The starting design is an 82-residue minibinder that lays a four-stranded sheet and its loops against a mostly helical patch of galactokinase from Bacteroides.

Target sequence: MPDFEIGIFFSGLTRSLVNSDYNLRVYECKTAAWNILAYADQPLKTFDKTFLRDIPKESFEKTRDIMPARFSRRAEHFYSEYRRVRQGVTAWETGNLQLFGKLSFDSCESSIHNYECGSPELIAIYNIMHKLSGVYGGRFSGAGFKGAVIALVDPAYKESIEAEVTRQYLAQFPEYEMTFKTYWVKPDDGARFIEN

Starting binder: MDILEFLEELAKKNGDIEVLASFDPGEDSPSGVKRAIVIRVGNKPVMLNVKKRVFSIEYDNKEDFEKLIEALKEFGPEVEEF

The predicted pose of the binder on its target:
Amino acid sequence: MPDFEIGIFFSGLTRSLVNSDYNLRVYECKTAAWNILAYADQPLKTFDKTFLRDIPKESFEKTRDIMPARFSRRAEHFYSEYRRVRQGVTAWETGNLQLFGKLSFDSCESSIHNYECGSPELIAIYNIMHKLSGVYGGRFSGAGFKGAVIALVDPAYKESIEAEVTRQYLAQFPEYEMTFKTYWVKPDDGARFIEN
Amino acid sequence: MDILEFLEELAKKNGDIEVLASFDPGEDSPSGVKRAIVIRVGNKPVMLNVKKRVFSIEYDNKEDFEKLIEALKEFGPEVEEF
Repeated sequence: MPDFEIGIFFSGLTRSLVNSDYNLRVYECKTAAWNILAYADQPLKTFDKTFLRDIPKESFEKTRDIMPARFSRRAEHFYSEYRRVRQGVTAWETGNLQLFGKLSFDSCESSIHNYECGSPELIAIYNIMHKLSGVYGGRFSGAGFKGAVIALVDPAYKESIEAEVTRQYLAQFPEYEMTFKTYWVKPDDGARFIEN
Repeated sequence: MDILEFLEELAKKNGDIEVLASFDPGEDSPSGVKRAIVIRVGNKPVMLNVKKRVFSIEYDNKEDFEKLIEALKEFGPEVEEF
């Protein structure tokens, strides 16, 4: 596996309030699942028991162009993200950092455009970061980081990446000058991606 | 009468309409949605997003939802259709 470091770019949003449409997206995914069943002439369940995870991808493929586009985008994200996670595990286990990085970019693009999630702050950091030389991959975190973007970087570019993300982000969001923060984690430090 | 009460009454009078779910995303939702209501018309669901002064609804086939849309337009707020 190539040498790499992980950058963590906190947007600076410090309030505990979650400013997200998380539950709206959950209901949109359930509505997408209902649409697939209805348009494929399949037996309907009660809404509370209707989930994309119970519907074969093939049923979505047959119906994706004949249901409302928003629900098709939610389903597209669900099925493609499932595939990307499985491919990502394989890429990581085989040391293919380039493929793993690309899958993370594709995941973030789908999160932004198909699932329509991410705060303006996170999307801005991502849009700056993914264009920079030396960034293998990255996406904003949904795993309990309040307003963080995770980047997988070539250590040779670490300083230029941090400087340019900081410059562009704070030009766009000067209100976070005091709370925007970057942390770096090295794999050999036992950053312990699997410990705590 | 709020929109959820209105839709429940509409469903009582129209056997092919049913309110399946509703929830409130919150005041500081980035999308501006104050309430989302999932409604079945016949065998097809649609989501109604209630914003400050606007109902937002997206459908693939207008004919499937005409009765619902007409009722929403009579209720009051502007109806944005997609």

In the middle of the interface, the binder's Leu20, Ala21, Phe23, Val38 and Met47 cover a surface that includes the target's Tyr27, Trp34, Phe47 and Phe71. At one edge a binder loop hydrogen-bonds to the target's Asp21, and at another the binder's Glu58 pairs with the target's Arg70. Every structure and outcome here comes from computer prediction, and nothing has been measured at the bench. Mutations are always in the binder, and each mutant is compared with its parent, the best design up to that point.

The first mutation is D60N, in a loop where the aspartate rests on the target's Met67 and Pro68. The modelled interaction gets stronger, and this mutant becomes the parent. Asn60 keeps those contacts and also packs on the target's Ile66, hydrogen-bonding to its backbone. The likely reason is that an amide can donate a hydrogen bond to a backbone carbonyl, which a charged carboxylate cannot.

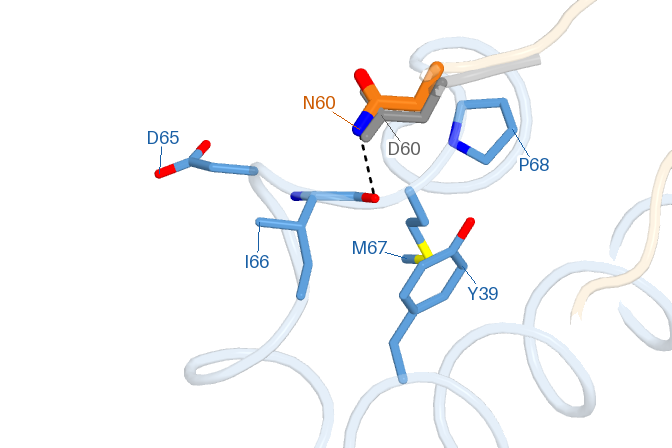
D60N beside the target's Ile66, Met67 and Pro68, with the old side chain in gray, the new one in orange and target residues in blue. Only one of the repeated predictions is pictured each time, with dashes for its possible hydrogen bonds; the text goes by what most predictions agree on, which may be fewer bonds.

P25L replaces a loop proline that only grazes the target's Ser20 and Leu24. The mutant is predicted to bind much more weakly and is dropped. Leu25 reaches the target's Leu24 and Tyr27, but the binder's Phe23 leaves the target's Asn23 and Leu24 and picks up Phe47. The two bulky side chains may be competing for one space.

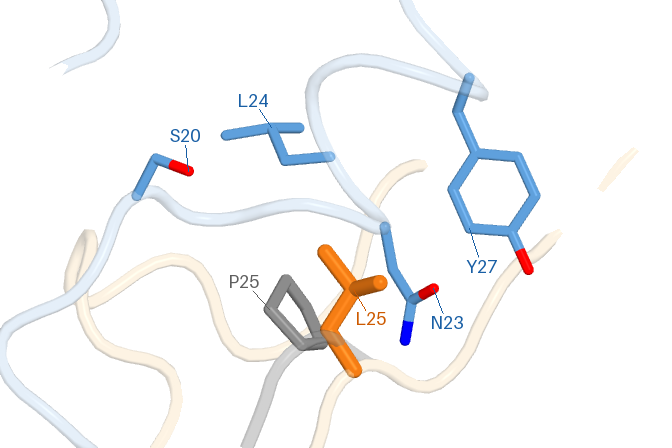
P25L with the target's Ser20, Asn23, Leu24 and Tyr27.

F23V+P25L combines that loop mutation with a change in the first strand, where Phe23 lies across the target's Asn23, Leu24 and Tyr27. The pair is expected to enhance affinity, and both mutations are carried forward. Val23 touches only Tyr27, while Leu25 takes over Asn23 and Leu24. Since the leucine fared so poorly beside phenylalanine, the smaller valine probably gives it room. A mutation's value can depend on its neighbors.

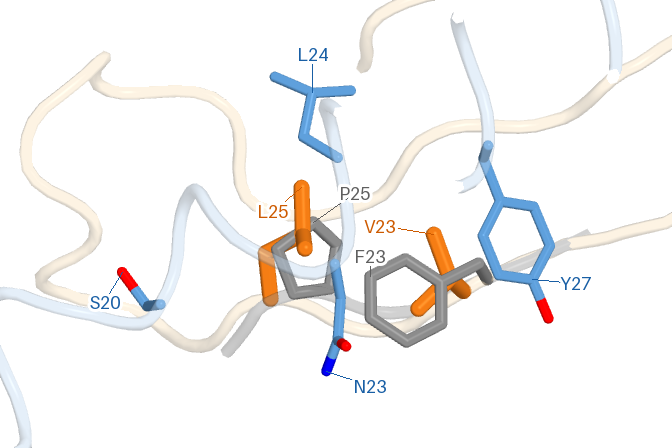
F23V+P25L against the target's Asn23, Leu24 and Tyr27.

S31K alters a loop serine that hydrogen-bonds to the target's Asp21 through both side chain and backbone. This is predicted to destabilize the complex greatly, so the serine stays. Lys31 forms a salt bridge with the target's Glu116, but the bonds to Asp21 disappear, as does the packing of the binder's Val33 on Leu24 and Glu58 on Arg70. The long side chain may disturb how the loop sits, at a cost the new charge pair cannot repay.

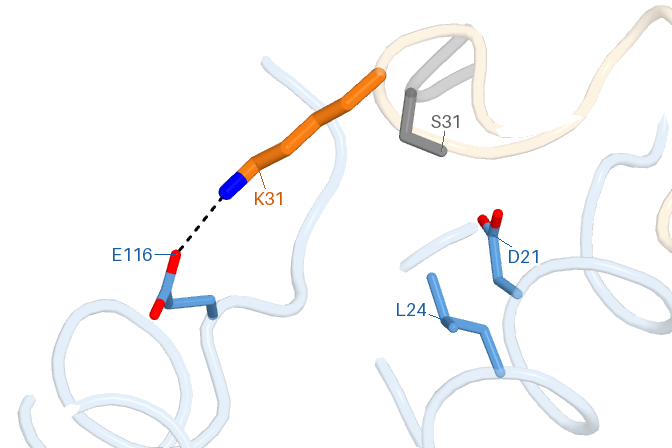
S31K with the target's Asp21, Leu24 and Glu116.

L20F+E58S changes both ends of the sheet. Leu20 packs against the target's Trp34 and Phe47, while Glu58 makes its salt bridge with Arg70 and hydrogen-bonds to the backbone of Ala69 and Arg70. The result is expected to be a far weaker binder and is set aside. Phe20 holds on to Trp34 but not Phe47, and Ser58, short and uncharged, loses the polar links. Either loss could be responsible.

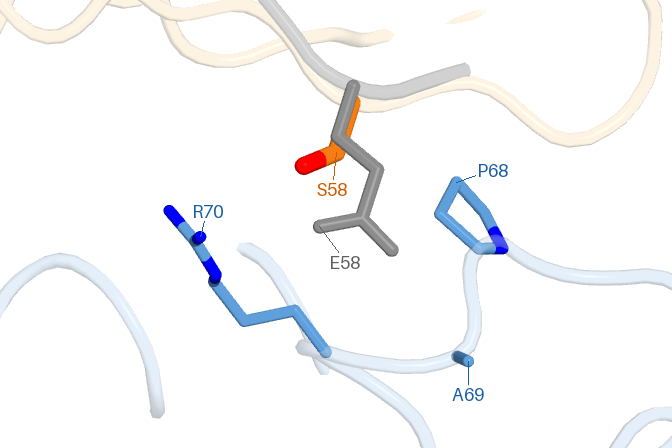
E58S near the target's Pro68, Ala69 and Arg70.

In K13E+P45A, the lysine is on a helix with no lasting target contact, and the proline, in the third strand, packs on the target's Thr31, Trp34 and Asn35. The modelled interaction gets much stronger, making this the new parent. Ala45 stays on Trp34 and makes a backbone hydrogen bond to Asn35. Nearby, the binder's Asn43 gains a backbone hydrogen bond to Trp34 and packs on Ala38, while its Val38 reaches Thr31. Removing proline frees a backbone NH and may let the strand settle closer. Glu13 still has no steady contact, but a charge effect is possible, so the credit cannot be assigned.

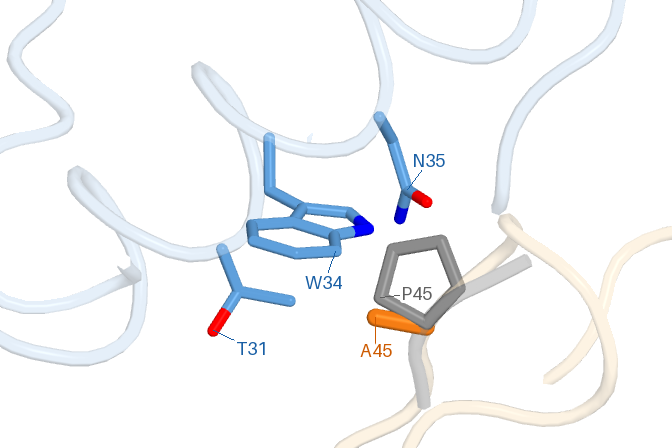
P45A with the target's Thr31, Trp34 and Asn35.

V23I+L25M revisits the valine on the target's Tyr27 and the leucine, which now lies over Ser20, Asn23 and Leu24. Predicted affinity hardly moves, and the parent is kept. Ile23 adds Asn23 just as Met25 gives it up, so similar hydrophobic side chains seem simply to share the surface differently.

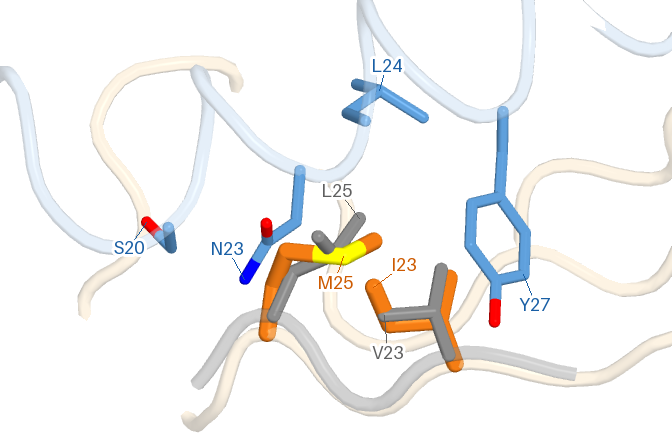
V23I+L25M with the target's Ser20, Asn23, Leu24 and Tyr27.

L25I+P30K changes the same leucine along with a loop proline that rests on the target's Asp21. The mutant is predicted to bind about as tightly as the parent and is not adopted. Ile25 retains Asn23 and Leu24, while Lys30 only brushes the surface and forms no salt bridge with Asp21. Putting opposite charges near each other does not guarantee that they pair.

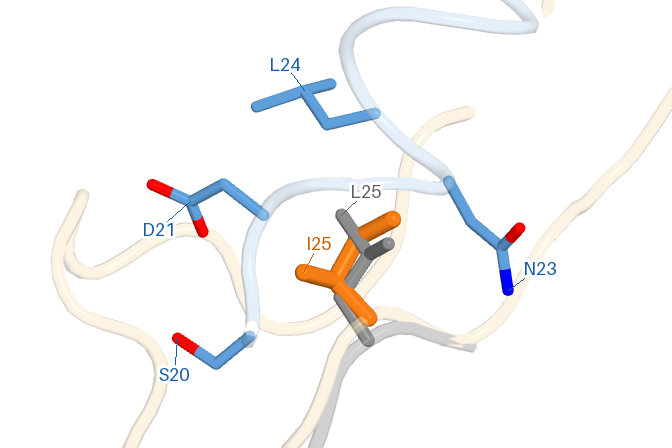
L25I beside the target's Ser20, Asp21, Asn23 and Leu24.

L25Y puts an aromatic ring in place of the leucine covering the target's Ser20, Asn23 and Leu24. It is expected to reduce affinity, so Leu25 remains. Tyr25 packs on Asn23 and Leu24 and even hydrogen-bonds to the Leu24 backbone. It leaves Ser20, but so did isoleucine, and the contacts do not explain the decline. The ring may just fit less comfortably than an aliphatic chain.

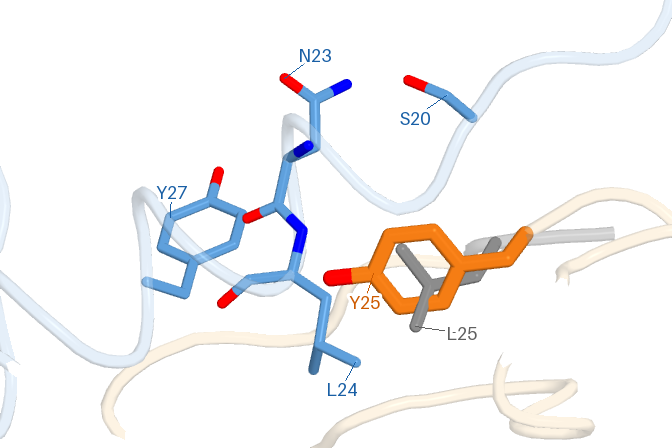
L25Y with the target's Ser20, Asn23, Leu24 and Tyr27.

V38W+N49F enlarges two sheet residues: Val38, which packs on the target's Thr31 and Phe47, and Asn49, which only skims Leu24 and Arg70. The modelled interaction becomes far weaker, and neither mutation is kept. Trp38 trades Phe47 for Leu24 and Tyr27, and Phe49 leans on Arg70. Meanwhile the binder's Pro30 and Ser31 let go of Asp21, and its Leu25 leaves Asn23. Added bulk in the sheet may lift the loop away.

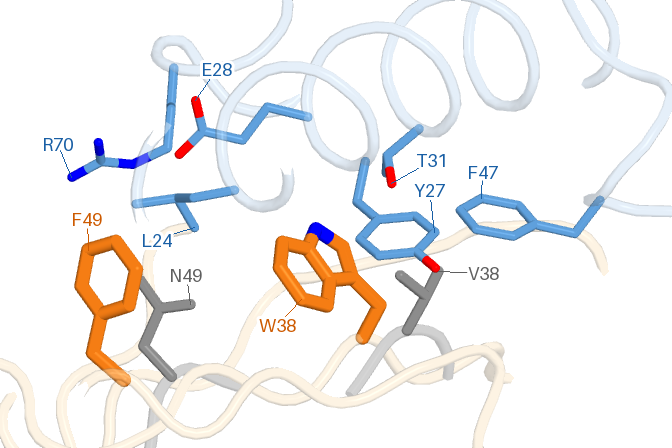
V38W+N49F among the target's Leu24, Tyr27, Thr31, Phe47 and Arg70.

S29G+V33T alters a loop serine in glancing contact with the target's Ser20 and a valine that packs on Leu24. The predicted stability of the complex is essentially unchanged, and the parent stands. Neither new residue holds a steady contact and the binder's Ser31 loses its bond to Asp21, but Pro30 picks up Ser20 and Leu24, perhaps compensating. This also suggests that S31K cost more than a side-chain hydrogen bond.

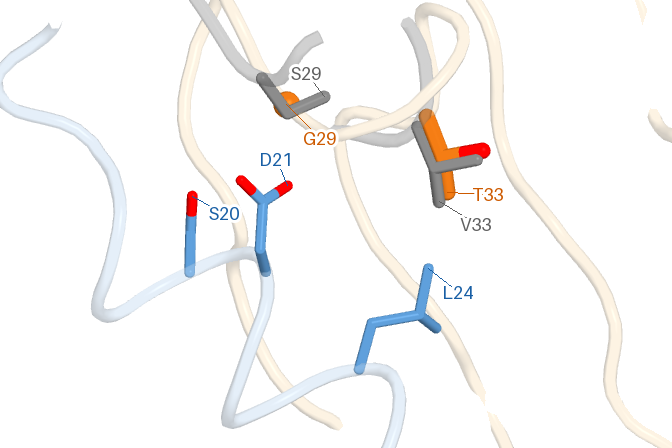
S29G+V33T near the target's Ser20, Asp21 and Leu24.

In V23S+K44I, the valine sits on the target's Tyr27 and the lysine lies against Tyr39. This mutant is expected to bind about as well as the parent, which stays in place. Both new residues keep the same partners, and the binder's Ser22 gains a backbone hydrogen bond to Tyr27, while a little packing is lost elsewhere. Tyr39 seems content with a hydrocarbon surface, with or without a charge at its end.

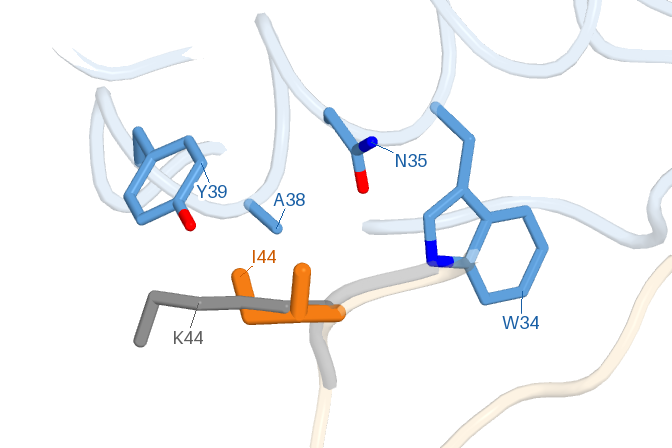
K44I with the target's Trp34, Asn35, Ala38 and Tyr39.

Y59M replaces a tyrosine in the fourth strand that has only a faint contact with the target's Pro68. The mutation is predicted to destabilize the complex severely and is discarded. Met59 is just as marginal, and the binder's Asn43 and Met47 lose Ala38 and Leu24 respectively. These small shifts hardly explain the drop. The tyrosine may support the binder's own fold, between the interface residues Glu58 and Asn60.

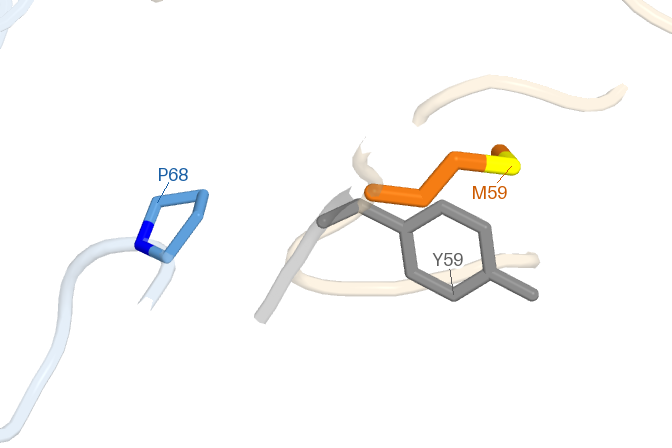
Y59M next to the target's Pro68.

V46S+E58D changes a valine at the fringe of the target's Phe71 and shortens the glutamate that pairs with Arg70 and bonds to the nearby backbone. The modelled interaction stays about the same, so the parent is retained. Ser46 remains peripheral. Asp58 gives up the backbone bonds but keeps the salt bridge and packs on Phe71, hinting that charge matters more than length here.

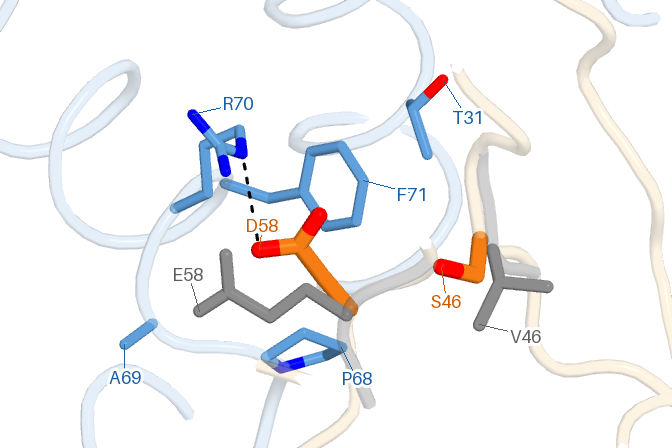
V46S+E58D with the target's Thr31, Ala69, Arg70 and Phe71.

L20S+M47L swaps the leucine on the target's Trp34 and Phe47, along with a methionine that stretches across Leu24, Tyr27, Glu28 and Phe71. The mutant is predicted to bind far more weakly and is not kept. Ser20 of the binder loses Phe47, Leu47 loses Leu24 and Tyr27, and Asn43 no longer bonds to Trp34. Both mutations thin the central hydrophobic contact, and either could account for the result.

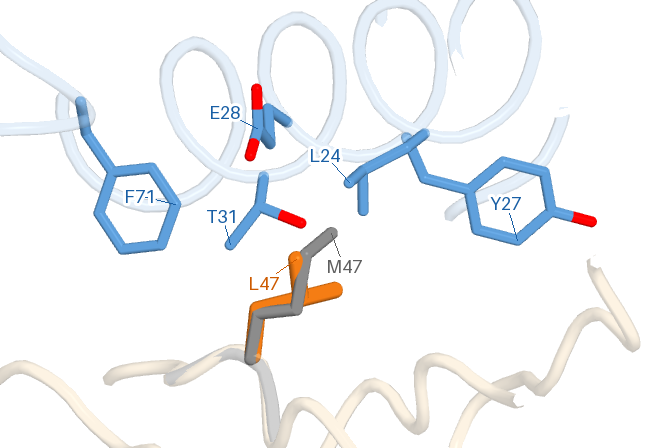
M47L with the target's Leu24, Tyr27, Glu28 and Phe71.

The best design overall carries K13E+F23V+P25L+P45A+D60N. It is predicted to bind much more tightly than the starting design, and its interface is modelled with confidence.

Final binder: MDILEFLEELAKENGDIEVLASVDLGEDSPSGVKRAIVIRVGNKAVMLNVKKRVFSIEYNNKEDFEKLIEALKEFGPEVEEF

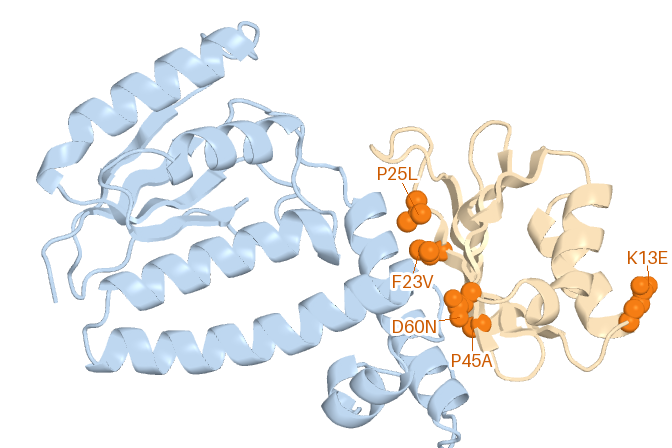
The final complex, with the target in pale blue, the binder in pale orange and the side chains that differ from the start as orange spheres.

For this target, the predictions favor a hydrophobic center of modest side chains. Binder Leu20, Ala21, Val38 and Met47 cover the target's Tyr27, Trp34, Phe47 and Phe71, although the evidence for keeping Leu20, Val38 and Met47 comes from double mutants. A smaller residue such as valine at binder position 23 pairs well with an aliphatic one at 25, over the target's Asn23 and Leu24.

Around that center, the predictions favor well-placed polar links: alanine at binder position 45, whose backbone bonds to the target's Asn35; an acid at 58 for Arg70; asparagine at 60 for the Ile66 backbone; and serine at 31 beside Asp21. Binder positions 29, 30, 33, 44 and 46 appear more forgiving. The changes to avoid are leucine at 25 beside Phe23, tyrosine at 25, lysine at 31, large aromatics at 38 and 49 together, and methionine in place of Tyr59, a residue that seems to matter despite hardly meeting the target.